Designing an antibody Fv against an NrtR winged helix domain

The target is an NrtR DNA-binding winged helix domain-containing protein from Iodobacter: MMPIFCLPERFTIAQLKSVTEAIIEKPVQRKSLMHRIEVSSIFNISDEKISSGGRLAQLYSLKPGADLMNFERNLSS

The starting antibody Fv is: VH: QVQLQQSGPELVKPGASVKISCKASGYDFTDYSLSWVKQRPGEGPEWIGRIYPEDGLTSSTGKFKDKATLTADKSSNTAYIHLSSLTSEDSAVYFCARDIFLGGSDYWGQGTTLTVSS VL: DIQMTQSPASLSASVGEAVTITCRLSENAGNYLAWYQQKQGKSPQLLVYRASNLAEGVPSRFSGSGSGTQFSLKINSLQPEDFGTYYCQHINLGSATFGGGTKLEIK

Folding the sequences together gives this model.
């Protein structure tokens, strides 16, 4: 049984990257993921940031009804 | 140095289609999203949509969903906007622009004037 | 649908004066707002991104401020080359919206 990586309600790019890599079992470039998020309509920008490694990281969330699996499938090229 | 070079002006009849090109140079074309912007004479700019050239993922406003199709050709470093079913309301200058992630557009093409004339 | 209101719609000021242009939004935009200058017949040029960061090559007499629903662009010690039209832009995931513009005339 494969462990399921849970994406928290609000997440950083790094957290989304880790979950996505676990799901598609391939490396994902952070820059590519960032641009896909920017273009995609399934995410919201949270008004909160979190301290990570001494720097503030932007938090994001999924819109209701979002199809994250379809988004991640498209990252596999 | 970053440049976005657009195709030349277009004069077309109502009901026709047109494809405007935007050739990027001076940076890695697949590292940035590109926006397309419409500006009618005497009016402010209006955002049409955005494309990520690496994989062709796009988004656009609902107003332009059935009017404009955005594509990119990685081998030629060129983005395109295809405008269909043209009317006089589509007469405008169209710009392509390179996007900073969540930060607006730092480099712009020179604009392409489209005139739809009966 | 985010509503954006720039004010004033037009503005006249003398060289050397300070001017402030505002952009108000119907929804919280965080700091995801950009400012542009556009000369007649030319492409817009980015002045400020993420509310307060000066774009490369932009003179320090320009500054941006604000967050949430109200943002300002200030020009200190206005120069003759500063005339033109100024636009704010809200940037979101999958969308972006320009303000209605502020025409700045010098003299």
């Amino acid at each position: 049984m494969m462990p399921i990586f849970c994406l928290p309600e609000r997440f950083t790019i790094a957290q989304l990257k880790s979950v996505t890599e676990a799901i598609i079992e391939k490396p994902v470039q952070r820059k590519s993921l960032m641009h896909r998020i920017e273009v995609s309509s399934i995410f919201n920008i949270s008004d909160e940031k979190i301290s990570s490694g001494g720097r503030l990281a932007q938090l994001y969330s999924l819109k209701p009804g979002a199809d994250l699996m379809n988004f991640e499938r498209n990252l596999s090229s | 140095q970053v440049q976005l070079q657009q195709s030349g002006p277009e004069l077309v009849k109502p009901g026709a289609s047109v494809k405007i090109s935007c050739k990027a140079s001076g940076y890695d074309f697949t590292d940035y999203s590109l926006s397309w912007v419409k500006q009618r004479p005497g009016e402010g700019p209006e955002w049409i949509g955005r494309i990520y050239p690496e994989d062709g993922l796009t988004s656009s406003t609902g107003k332009f969903k059935d009017k404009a199709t955005l594509t990119a050709d990685k081998s030629s470093n060129t983005a395109y906007i295809h405008l269909s079913s043209l009317t006089s309301e589509d007469s405008a200058v169209y710009f392509c622009a390179r996007d900073i992630f969540l930060g607006g557009s730092d480099y712009w093409g020179q604009g392409t004037t489209l005139t739809v004339s009966s | 649908d985010i509503q954006m209101t720039q004010s004033p719609a037009s503005l006249s000021a003398s060289v050397g004066e300070a001017v402030t242009i505002t952009c108000r939004l119907s929804e919280n935009a965080g700091n995801y707002l950009a400012w542009y200058q556009q000369k007649q017949g030319k492409s817009p040029q980015l002045l400020v991104y993420r509310a307060s960061n000066l774009a490369e090559g932009v003179p320090s007499r320009f500054s941006g401020s604000g967050s949430g629903t109200q943002f300002s662009l200030k020009i200190n010690s206005l120069q003759p080359e500063d005339f033109g039209t100024y636009y704010c832009q809200h940037i979101n995931l999958g969308s972006a919206t320009f303000g209605g513009g502020t025409k700045l005339e010098i003299k």

Binder residues carry H: for the heavy chain or L: for the light chain, and target residues have no prefix. Numbering is sequential along each chain. All structures and binding changes here come from a model's predictions, not from measurement.

The site centres on a helical stretch from K31 to V39, held mainly by the heavy chain. The light chain reaches the neighbouring strands, where L:L93 nestles against F43, N44, I45 and Y60. The starting design is the first running best.

1. The edits are Y to F at position H:52, E to H at H:54 and D to N at H:99. H:Y52 lies against S32, H35 and R36, while the other two have no steady contact. The variant scores above the start and becomes the running best. H:F52 keeps the same partners, H:H54 grazes S32, and H:N99 grazes H35 and E38. H:Y32 and H:S33 now engage H35, though H:D31 loses its hydrogen bond there and its salt bridge to K31. Removing an acid near E38 may ease repulsion, but no edit can be credited alone.

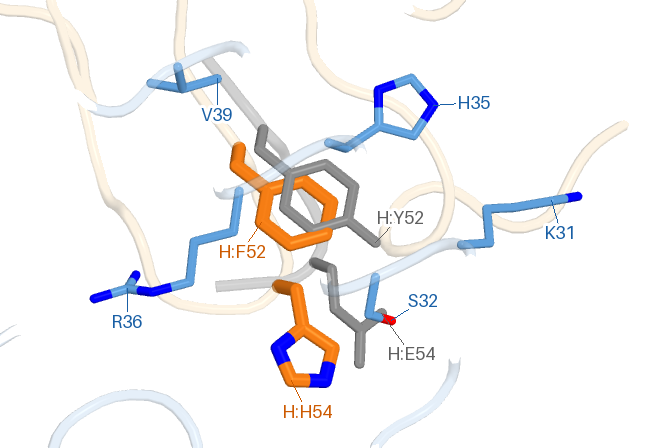
Y to F at H:52 and E to H at H:54 near S32, H35 and R36, with old side chains gray, new ones orange and target residues blue. Each close-up shows one of several predicted models, with close polar atoms joined by dashes; the text goes by what most predictions agree on, which may be fewer bonds.

2. This trial changes F to L at H:52 and L to G at H:57. The ring rests on S32, H35 and R36, and H:L57 covers R36, V39 and S40. Predicted binding is far weaker. H:L52 trades S32 for V39, the glycine only brushes V39, and the salt bridge from H:R50 to E38 disappears. Smaller residues probably leave the helix poorly covered.

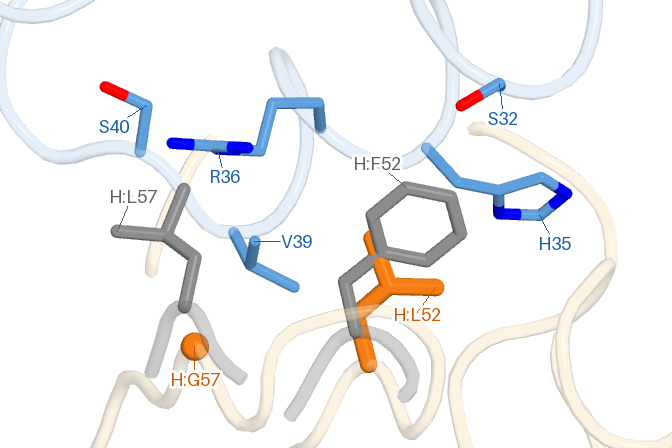
F to L at H:52 and L to G at H:57, with S32, H35, R36 and V39.

3. Next come D to E at H:55 and G to D at L:94. H:D55 forms a salt bridge with R36, and L:G94 hydrogen-bonds to E38, backbone to backbone. The pair is expected to hurt greatly. The model cannot place this variant reliably, so reasons are guesses: a side chain at L:94 may crowd the backbone contact, and an acid could repel E38.

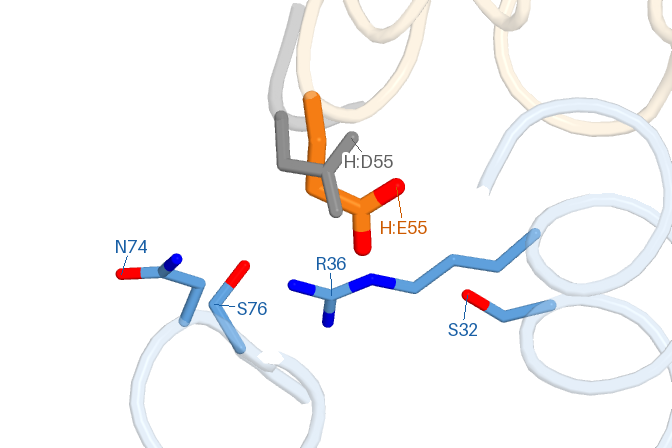
D to E at H:55, with S32, R36 and N74.

4. The edits are D to I at H:31, F to R at H:101 and I to H at L:91. The old residues respectively touch K31, lie against M34 and E38, and skim E38. This design scores far below the running best. Its placement is uncertain, but arginine may be a poor substitute for a ring against nonpolar M34.

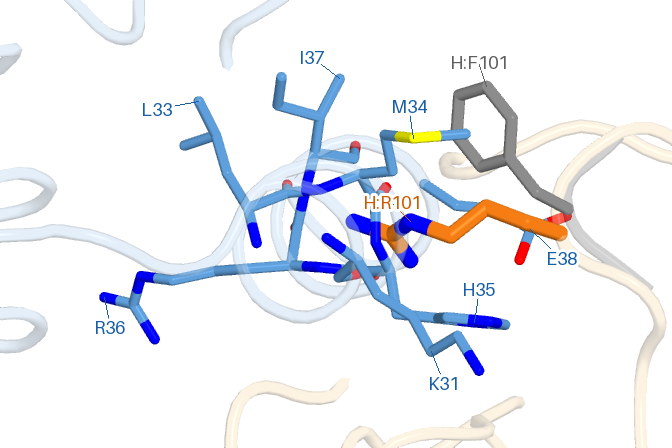
F to R at H:101, overlaid on the earlier pose, with M34, H35 and E38.

5. Here the edits are T to P at H:58 and Y to V at L:32. H:T58 only grazes V39, whereas L:Y32 leans on I45 and hydrogen-bonds to Q58. The result is predicted to bind much more weakly, with no dependable pose. Valine lacks tyrosine's reach and hydroxyl, and proline could distort the heavy-chain backbone.

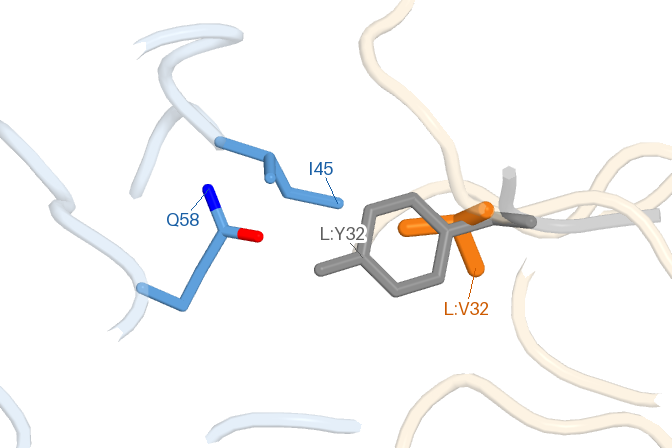
Y to V at L:32, with I45 and Q58.

6. This trial combines D to E at H:55, F to N at H:101 and G to T at L:94. The originals pair with R36, cover M34 and E38, and bond to the E38 backbone, respectively. It scores far below the running best, and its pose is unresolved. Threonine is neutral, so charge at L:94 cannot explain both this and trial 3. Crowding could, as could the longer acid at H:55 that both share.

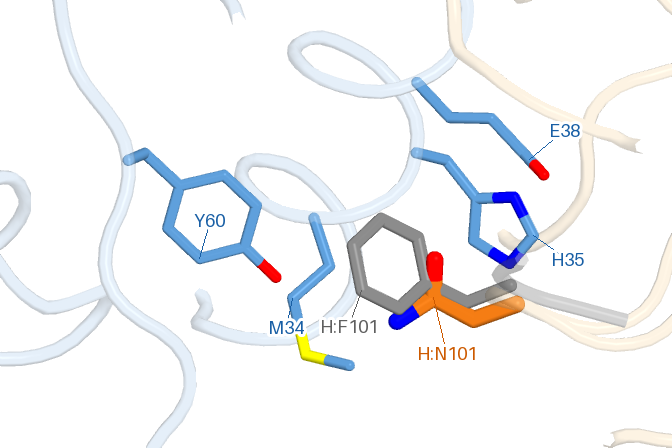
F to N at H:101, overlaid on the earlier pose, with M34, E38 and Y60.

7. The edits are F to I at H:52, whose ring meets S32, H35 and R36, and T to E at H:58, at the edge of V39. A large loss of binding is predicted. No trustworthy pose emerges, but branched isoleucine may fit the helix less well than a flat ring.

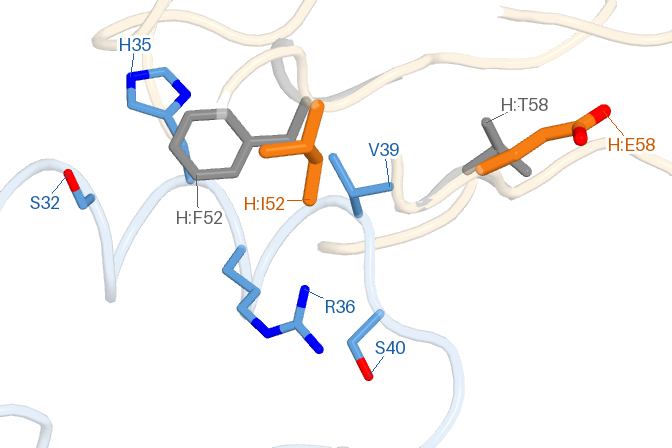
F to I at H:52 and T to E at H:58, overlaid on the earlier pose, with H35, R36 and V39.

8. Two light-chain edits follow: N to E at L:31, which has no steady contact, and I to V at L:91, which skims E38. The design is predicted to bind more tightly, and both edits are carried forward. L:E31 forms a salt bridge with K49, while L:V91 skims E38 as before. The new charge pair is the likelier cause, though it is not tested alone.

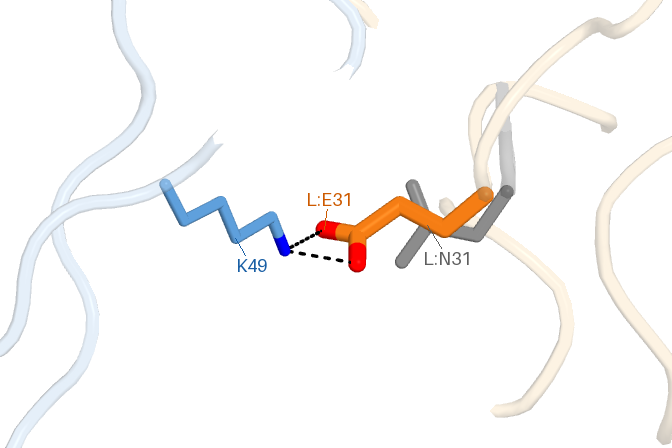
N to E at L:31, with K49.

9. The edits are L to P at H:57 and S to H at H:59. H:L57 spans R36, V39 and S40, and H:S59 touches V39 and hydrogen-bonds to its backbone. Together they are expected to hurt. Proline retains only R36, and histidine touches V39 without the hydrogen bond. The looser hold on the helix's end probably explains the drop.

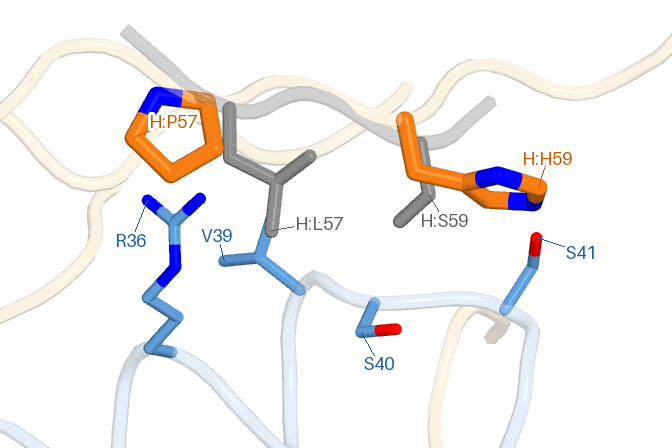
L to P at H:57 and S to H at H:59, with R36, V39 and S40.

10. This trial makes S to N at H:59 and G to L at L:30. The serine bonds to the V39 backbone, and the glycine has no steady partner. The pair is expected to help, and it joins the running best. Asparagine preserves the hydrogen bond, while L:L30 settles against I45 and D47. Added nonpolar contact on the strand is a plausible source of the gain.

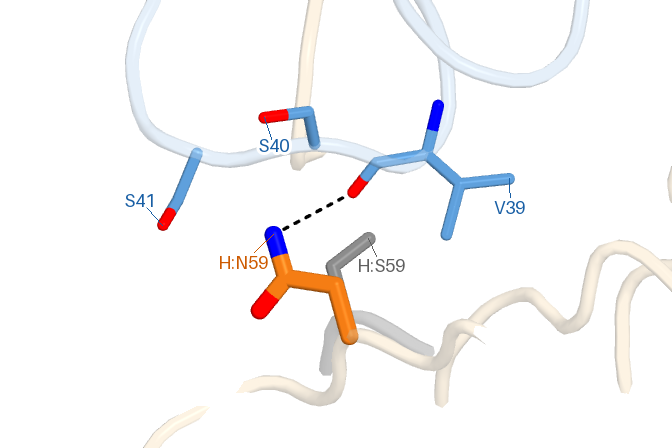
S to N at H:59, with V39, S40 and S41.

11. F to L at H:52 and L to G at H:57 return on the updated design, where the old residues still cover S32, H35, R36, V39 and S40. The variant scores below the running best, though by less than in trial 2. Leucine again loses S32 and glycine scarcely reaches V39. This time H:R50 keeps its salt bridge, which may soften the loss.

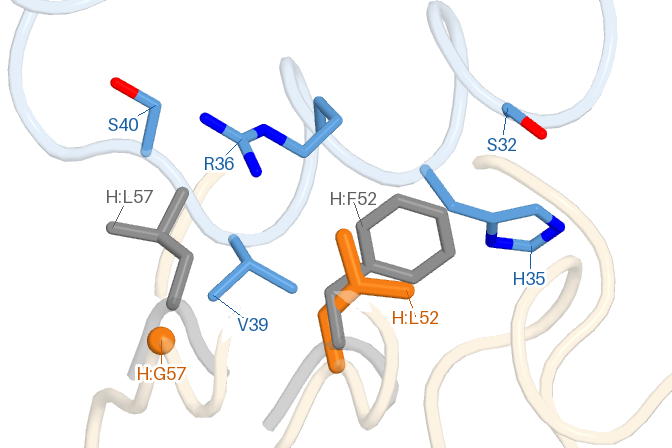
F to L at H:52 and L to G at H:57, with H35, R36, V39 and S40.

12. The edits are R to H at H:50 and L to T at H:102. H:R50 touches V39 and grips E38 by both charge and backbone. H:L102 hydrogen-bonds to E38 through its own backbone and rests on I45. Predicted binding falls sharply. The pose shifts, leaving histidine grazing the target's F5 and threonine without steady contact. The hold on E38 seems to anchor the whole arrangement.

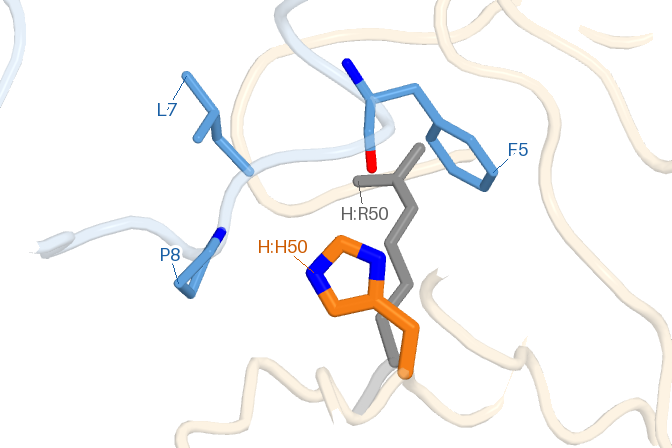
R to H at H:50, with the old binder overlaid on the new pose, near F5, L7 and P8.

13. This trial changes T to V at H:58, L to V at L:30 and N to T at L:92. L:L30 lies on I45 and D47, H:T58 grazes V39, and L:N92 grazes E38 and I45. The design scores far below the running best. L:V30 no longer reaches I45, L:T92 loses E38, and H:N59 loses its bond to V39. These modest changes only partly explain so large a drop.

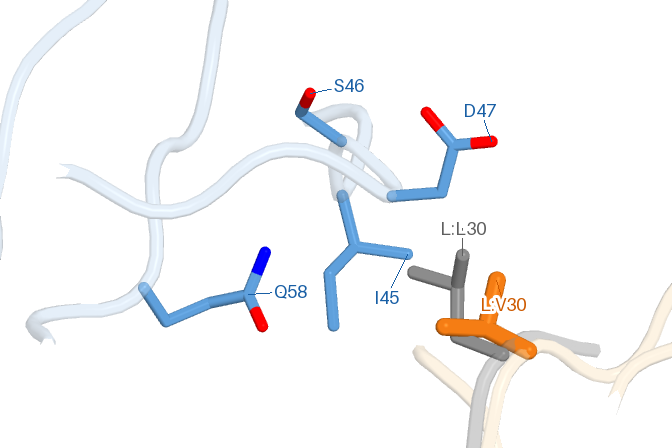
L to V at L:30, with I45 and D47.

14. The edits are F to R at H:52, which sits on S32, H35 and R36, and D to I at H:55, the charge partner of R36. They are expected to hurt severely, and the model finds no convincing pose. R36 plausibly suffers twice, losing an acid and gaining a positive neighbour.

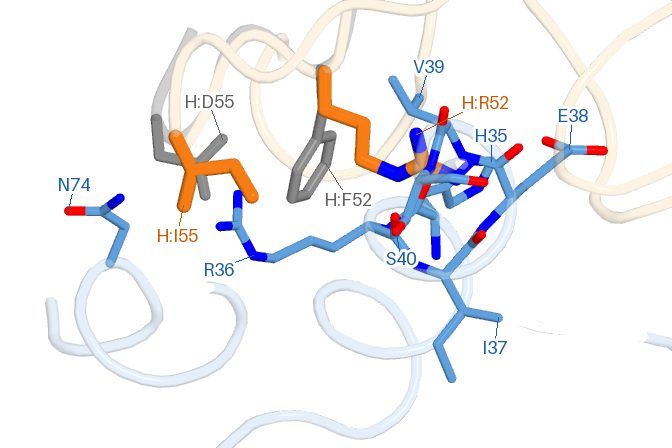
F to R at H:52 and D to I at H:55, overlaid on the earlier pose, with H35, R36 and E38.

15. Here the edits are S to D at H:33, N to S at H:99 and G to K at L:94. H:S33 hydrogen-bonds to H35 and E38, H:N99 skims both, and L:G94 bonds to the backbone of E38 and S40. The variant is predicted to bind far more weakly. With its pose unsettled, one can only suspect repulsion between H:D33 and E38, or crowding at L:94.

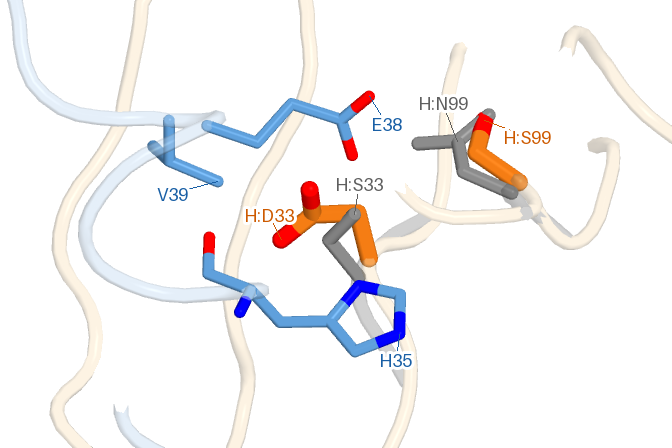
S to D at H:33 and N to S at H:99, overlaid on the earlier pose, with H35 and E38.

16. The edits are H to Q at H:54 and I to W at H:100. The histidine lightly touches S32, L75 and S77, and the isoleucine brushes H35 and E38. This pair scores far below the running best and has no reliable placement. The light contacts do not explain that, though tryptophan may be too bulky here.

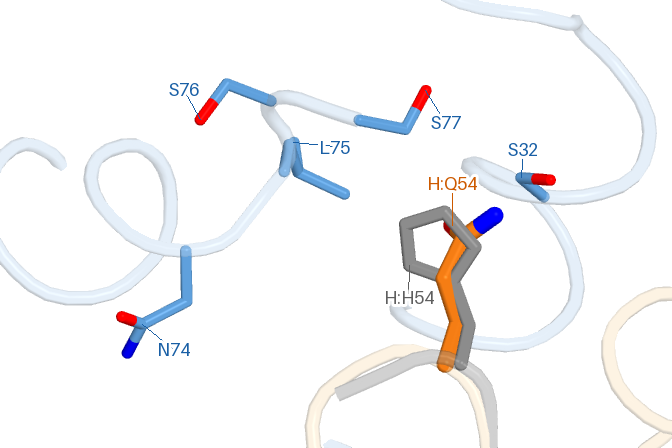
H to Q at H:54, overlaid on the earlier pose, with S32, L75 and S77.

The overall best is the design from trial 10, which also carries the edits of trials 1 and 8. It scores far above the start, with moderate confidence in its predicted interface: VH: QVQLQQSGPELVKPGASVKISCKASGYDFTDYSLSWVKQRPGEGPEWIGRIFPHDGLTNSTGKFKDKATLTADKSSNTAYIHLSSLTSEDSAVYFCARNIFLGGSDYWGQGTTLTVSS VL: DIQMTQSPASLSASVGEAVTITCRLSENALEYLAWYQQKQGKSPQLLVYRASNLAEGVPSRFSGSGSGTQFSLKINSLQPEDFGTYYCQHVNLGSATFGGGTKLEIK

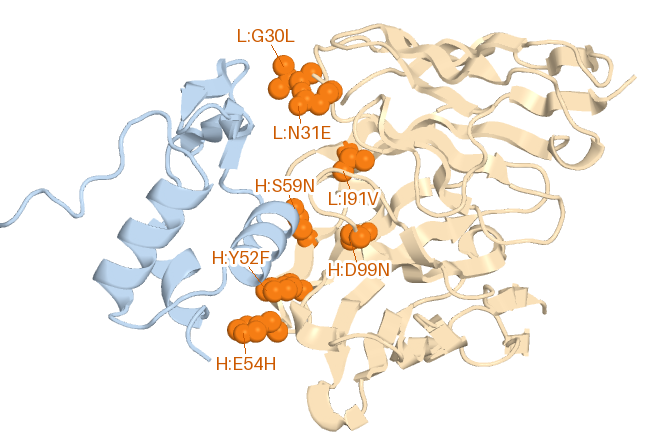
The final complex, with the target pale blue, the binder pale orange and side chains that differ from the start as orange spheres.

On the helix, the predictions favor a firm hold on E38 through arginine at H:50, a small polar serine at H:33, and backbone bonds from H:L102 and L:G94. They favor aromatic rings at H:52 against H35 and R36 and at H:101 against M34, with aspartate at H:55 for R36. V39 suits leucine at H:57 and a compact hydrogen-bond donor at H:59.

On the strands, they favor leucines at L:30 and L:93 around I45, tyrosine at L:32 for Q58, and an acid at L:31 for K49.

They argue against shrinking these packing residues, adding a side chain at L:94, or placing like charges beside R36 or E38. Every trial combines edits, so each single-position preference remains an inference.